Engineer: What surface of the target does the binder cover?

Analyst: The target is a helicase-associated domain-containing protein from Streptomycetaceae, possibly just one domain of it. The covered surface is a patch of leucines and alanines on helices and loops, bordered by polar and acidic side chains. Every structure and binding effect here comes from computation rather than measurement.

Engineer: The target sequence is: MYADAAAFHAEHHHLDPTDPDHDSPLMTWIARQRHLKGCGELAPARITELDALGMIWSKNAGAWERGHAYARAWAARTGHLAIPVKATLDGYAVGAWMRRQRKAAGLTDHQHHNLDALDPLWQLEPDWNRSYRRLTAYLAEGGSLTGPVNRTGHTSDPHFRPGSWLRKQNRLASTGGHTAQQTALLDALGPWQTTSPSQPH

The starting minibinder is: MKLKKIIKIFFKIFRPFLSEFRRYVKELLKKASSSGGGFNPKSFIKKVVRYFKSNFRIYKYAFKLMAKRIKKQ

How do they meet?

Analyst: Mostly through the binder's second helix. Its Ile58, Tyr59, Tyr61 and Ala62 cover a patch that includes target Leu121, Leu124, Gln181, Ala184 and Leu185, while the first helix touches the edge. The binder has 73 residues, so any higher number belongs to the target.

Engineer: The first candidate changes serine 54 to aspartate, tyrosine 61 to serine and leucine 65 to alanine. Does that improve, impair or maintain binding?

Analyst: It likely impairs it severely. In the starting design, second-helix Ser54 rests against target His112, Tyr61 against Pro120, Leu121 and Leu185, and Leu65 against Ala188. The candidate has no reliable placement. Stripping away nonpolar surface could explain that, though the mutations cannot be separated.

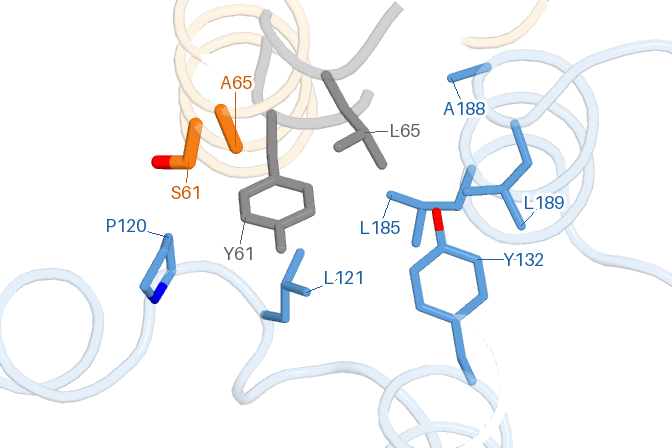
Tyrosine 61 to serine and leucine 65 to alanine near target Leu121, Leu185 and Ala188, with old side chains gray, new ones orange and target residues blue. Throughout, dashed lines are the polar contacts of just the one model drawn; the text goes by what most predictions agree on, which may be fewer bonds.

Engineer: Does changing serine 54 to asparagine, alanine 62 to tyrosine and leucine 65 to valine gain or lose affinity?

Analyst: It is predicted to lose a great deal, with no dependable pose. Ala62 lies directly against target Ala184 and Leu185, so I suspect a tyrosine ring has no room there. The starting design remains the current lead.

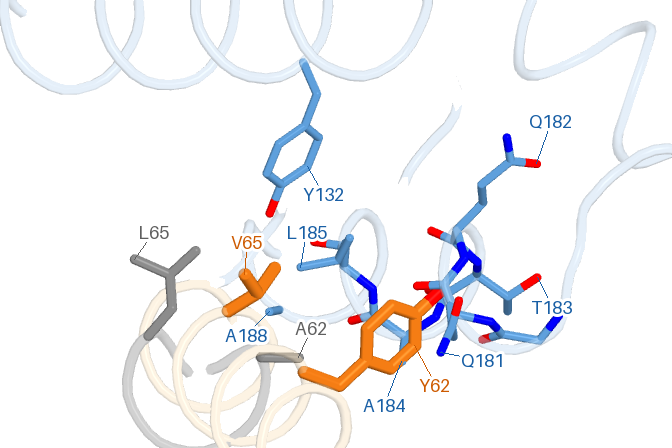
Alanine 62 to tyrosine and leucine 65 to valine, overlaid on the earlier pose near target Ala184, Leu185 and Ala188.

Engineer: Where would you sort lysine 5 to glutamine with serine 54 to glutamine: stronger, weaker or no change?

Analyst: Stronger, by prediction, and it becomes the current lead. Position 5, on the first helix, has no lasting contact either way. Gln54 keeps serine's contact with target His112 and adds hydrogen bonds to that residue and the Leu107 backbone. Its longer reach plausibly helps, although binder Asn55 loses its hydrogen bond to Gln181.

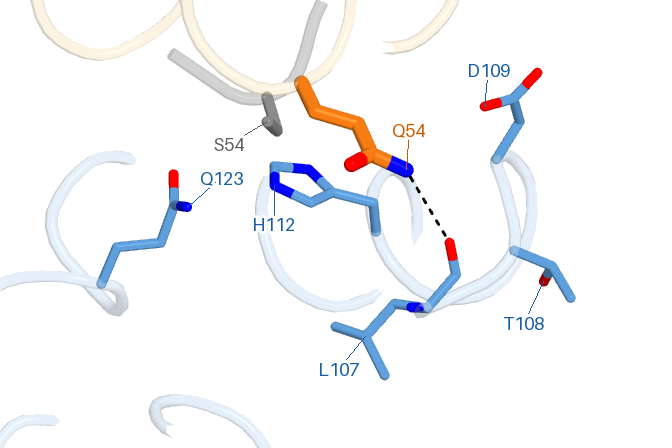
Serine 54 to glutamine beside target Leu107 and His112.

Engineer: How do you rate isoleucine 13 to phenylalanine with serine 33 to leucine?

Analyst: Harmful to binding, most likely, so the lead stays. Both are on the first helix, where position 33 stays clear of the target. Ile13 touches Ala188, and the larger ring also reaches Ala184 and Asp187. However, binder Lys12 and Pro16 lose contacts and Gln54 loses its bond to Leu107, which may outweigh that gain.

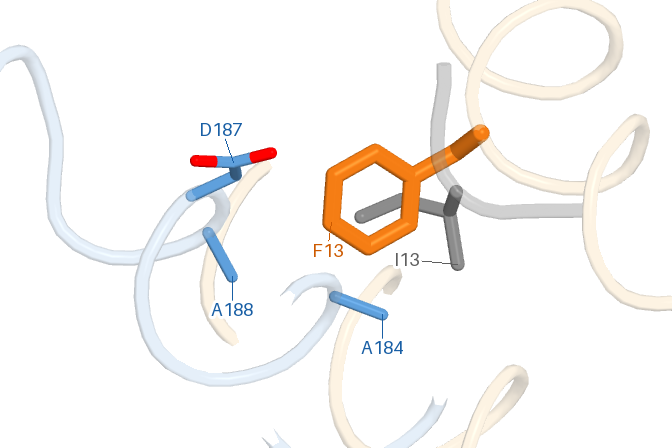
Isoleucine 13 to phenylalanine near target Ala184, Asp187 and Ala188.

Engineer: What is your estimate for isoleucine 13 to valine, tyrosine 59 to lysine and alanine 62 to tryptophan?

Analyst: They likely impair binding badly and are dropped. No convincing complex emerges. The lead's Tyr59 covers target Ala180, Gln181 and Ala184 and bonds to the Gln181 backbone. Replacing it with a charge, crowding position 62 or trimming Ile13 could each contribute.

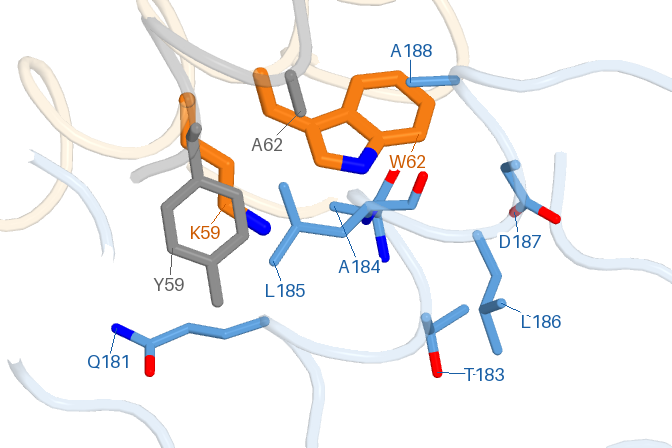
Alanine 62 to tryptophan and tyrosine 59 to lysine, overlaid on the earlier pose near target Gln181, Ala184 and Leu185.

Engineer: Is affinity gained or lost with isoleucine 58 to valine and leucine 65 to valine?

Analyst: A gain is predicted, making this the current lead. Val58 keeps isoleucine's contacts with target Leu121, Leu124, Gln181 and Leu185, and Val65 still meets Ala188. Binder Arg50 now touches Asp109 and Arg69 reaches Leu139, while Gln54 loses hydrogen bonds. Smaller nonpolar side chains may let the helix settle more comfortably.

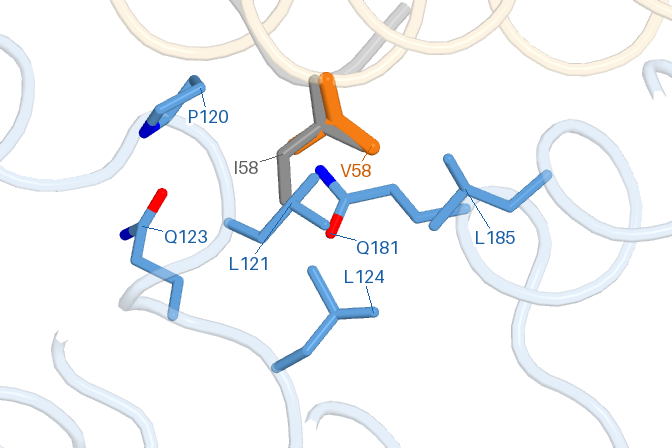
Isoleucine 58 to valine among target Leu121, Leu124, Gln181 and Leu185.

Engineer: Which bin takes glutamate 20 to aspartate with alanine 62 to tyrosine?

Analyst: Much weaker, as modelled, so both are discarded. In the lead, first-helix Glu20 touches target Ala180 and Ala62 touches Leu185, but the candidate cannot be positioned reliably. Every candidate so far with a ring at 62 behaves this way, which suggests crowding, though that change never comes alone.

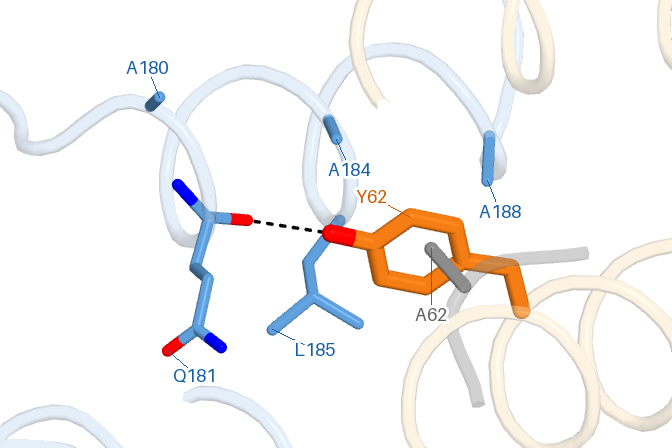
Alanine 62 to tyrosine near target Ala184 and Leu185.

Engineer: Rate glutamate 27 to lysine, arginine 57 to asparagine and methionine 66 to alanine.

Analyst: Beneficial, most likely, and this becomes the current lead. First-helix position 27 makes no regular contact before or after. On the second helix, Asn57 gives up arginine's salt bridge to target Asp116 and only grazes Asp116 and Pro120, while Ala66 keeps methionine's contact with Ala188. Binder Tyr59 gains contact with Ala180 and a bond to the Gln181 backbone. Less bulk may allow a closer fit, but no single mutation can take the credit.

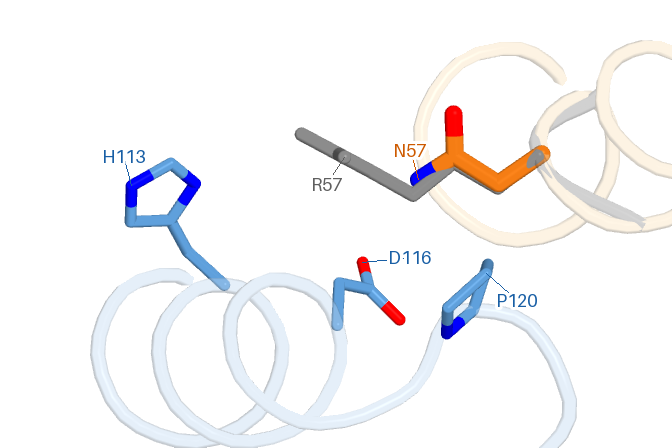
Arginine 57 to asparagine near target Asp116 and Pro120.

Engineer: What should I expect from isoleucine 9 to tyrosine with lysine 12 to arginine?

Analyst: They likely maintain binding, and the lead is unchanged. On the first helix, Ile9 only brushes target Asp187, whereas Tyr9 lies against Ala188 and Gly190. Arg12 adds a salt bridge to lysine's contact with Asp187. Such edge contacts may be too exposed to water to add much.

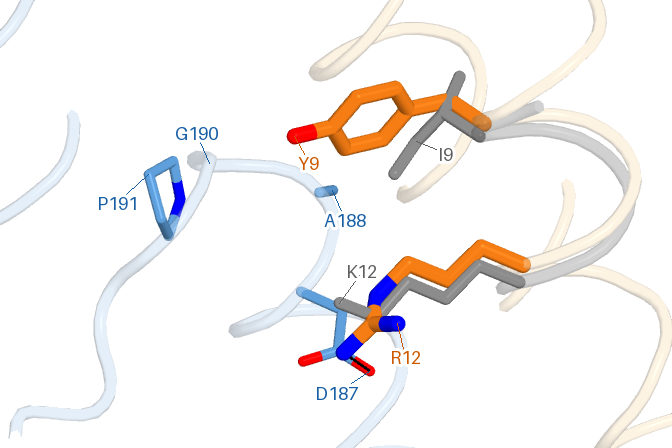
Isoleucine 9 to tyrosine and lysine 12 to arginine near target Asp187, Ala188 and Gly190.

Engineer: What happens to affinity with arginine 50 to lysine, asparagine 55 to leucine and asparagine 57 to glutamate?

Analyst: It is predicted to fall sharply, so these are left behind. Lys50 preserves arginine's bond to the target's Leu107 backbone and its salt bridge with Asp109. Position 55 only skims Gln181 either way. Glu57, however, puts a negative charge beside Asp116, making repulsion the leading suspect.

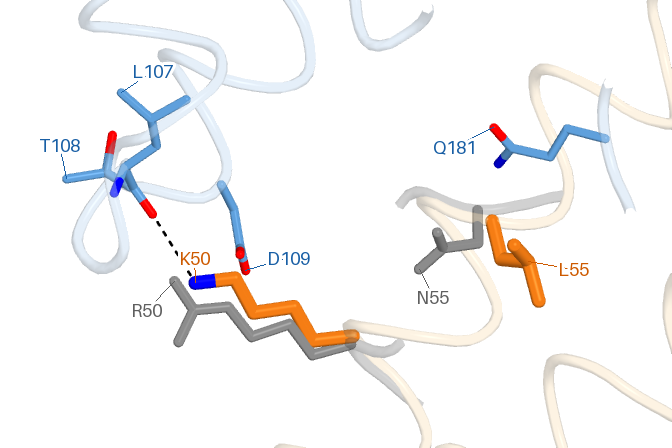
Arginine 50 to lysine and asparagine 55 to leucine near target Leu107, Asp109 and Gln181.

Engineer: How would you sort arginine 50 to serine with tyrosine 61 to phenylalanine?

Analyst: No change is predicted, and the lead stands. Ser50 trades the salt bridge and the Leu107 bond for a hydrogen bond to target Asp109. Phe61 covers Pro120, Leu121 and Leu185 as tyrosine does. Apparently neither that charge nor that hydroxyl is essential.

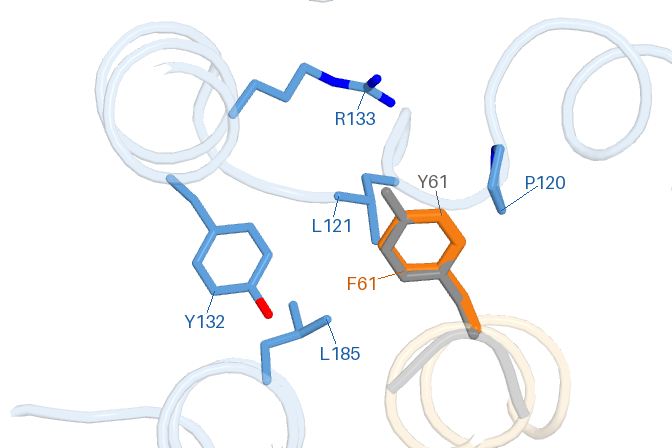
Tyrosine 61 to phenylalanine beside target Pro120, Leu121 and Leu185.

Engineer: And your rating for lysine 53 to arginine with arginine 69 to glutamate?

Analyst: Neutral, most likely, so neither is kept. On the second helix, Lys53 hardly reaches target Asp116, while Arg53 forms a salt bridge with Asp109. Glu69 still touches Leu189 but loses arginine's bond to its backbone and the contact with Leu139. The effects may cancel, or both may be small.

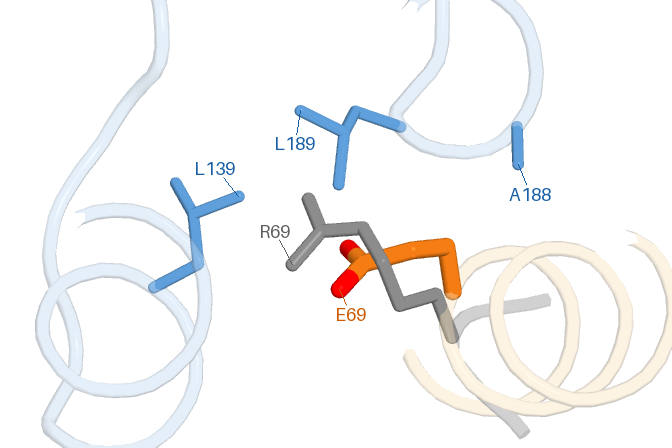
Arginine 69 to glutamate near target Leu139 and Leu189.

Engineer: Estimate the effect of isoleucine 13 to phenylalanine with valine 49 to lysine.

Analyst: It likely improves binding, giving a new current lead. Second-helix position 49 has no persistent contact in either form. Phe13 extends isoleucine's coverage from target Ala188 to Ala184. Binder Tyr51 gains a bond to Gln181 and Arg50 reaches His112, though Lys12 and Pro16 lose contacts. Phe13 also appears in an earlier, weaker candidate, so the accompanying mutation or the reshaped second helix may make the difference.

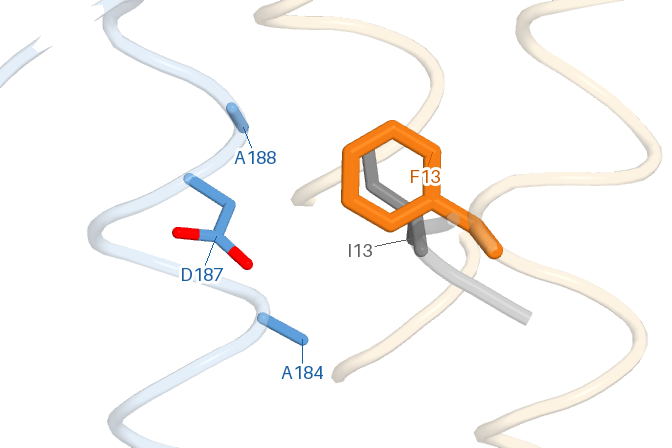
Isoleucine 13 to phenylalanine beside target Ala184 and Ala188.

Engineer: Does proline 16 to alanine with tyrosine 61 to phenylalanine gain or lose affinity?

Analyst: Neither; predicted affinity is about conserved and the lead holds. First-helix position 16 is now off the interface with either residue. Phe61 keeps target Leu121 and Leu185 and adds Arg133, again suggesting that the ring matters more than the hydroxyl.

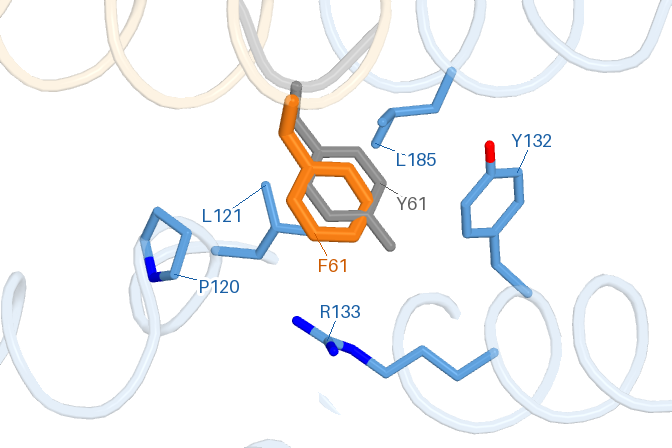
Proline 16 to alanine is outside this view of tyrosine 61 to phenylalanine near target Leu121, Arg133 and Leu185.

Engineer: Which bin fits asparagine 55 to alanine with tyrosine 61 to phenylalanine?

Analyst: No change, by prediction, so neither carries forward. Phe61 again adds target Arg133. Ala55 cannot make asparagine's hydrogen bond to Gln181, and binder Tyr51 loses its own, but Glu20 gains one, perhaps compensating.

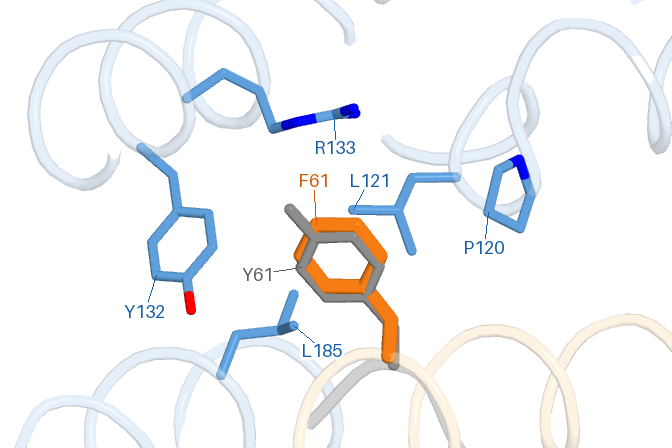
Tyrosine 61 to phenylalanine near target Leu121, Arg133 and Leu185.

Engineer: How do you rate isoleucine 7 to lysine with glutamate 20 to aspartate?

Analyst: Harmful, most likely, and both are dropped. First-helix position 7 stays off the target, and Asp20 touches Ala180 as glutamate does. Binder Tyr51 loses its bond to Gln181, Tyr59 its packing there, and Arg69 its bond to the Ala188 backbone. The mutated residues' own contacts do not explain those losses.

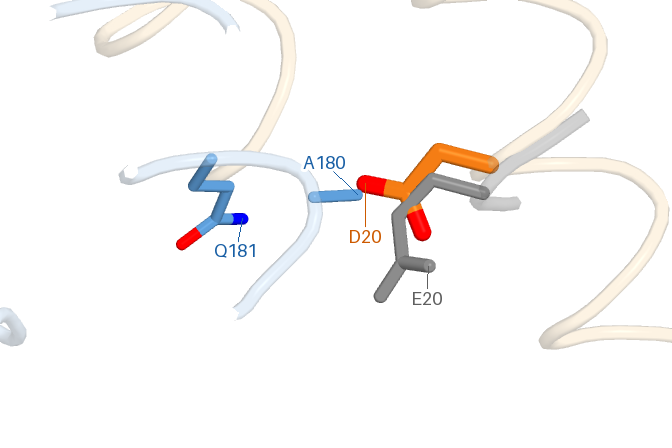
Glutamate 20 to aspartate near target Ala180 and Gln181.

Engineer: Which design is best overall?

Analyst: The lead that acquired Phe13 and Lys49, which also carries Gln5, Lys27, Gln54, Asn57, Val58, Val65 and Ala66. It is predicted to bind far better than the start, with a confidently modelled interface.

Its sequence is: MKLKQIIKIFFKFFRPFLSEFRRYVKKLLKKASSSGGGFNPKSFIKKVKRYFKQNFNVYKYAFKVAAKRIKKQ

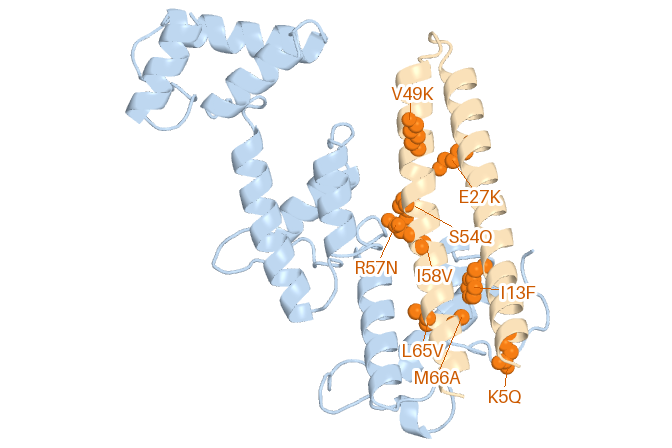
The final complex, with the target pale blue, the binder pale orange and side chains that differ from the start as orange spheres.

Engineer: What does this target want from a binder?

Analyst: The predictions favor a close-fitting helix with compact nonpolar side chains: Val58 against target Leu121, Leu124 and Leu185, Ala62 against Ala184 and Leu185, and Val65 and Ala66 over Ala188. Rings flank them, with Tyr59 along Gln181 and Ala184, tyrosine or phenylalanine at 61, and, in this setting, Phe13.

Around that core, they favor hydrogen-bonding side chains, such as Gln54 near Gln181 and Asn57 near Asp116. Positions 50, 55 and 69 seem more tolerant, and extra salt bridges at the edge bring no clear predicted gain.

They argue against bulk at 62, a negative charge at 57 and losing the rings at 59 or 61, although each warning comes from mutations made in combination.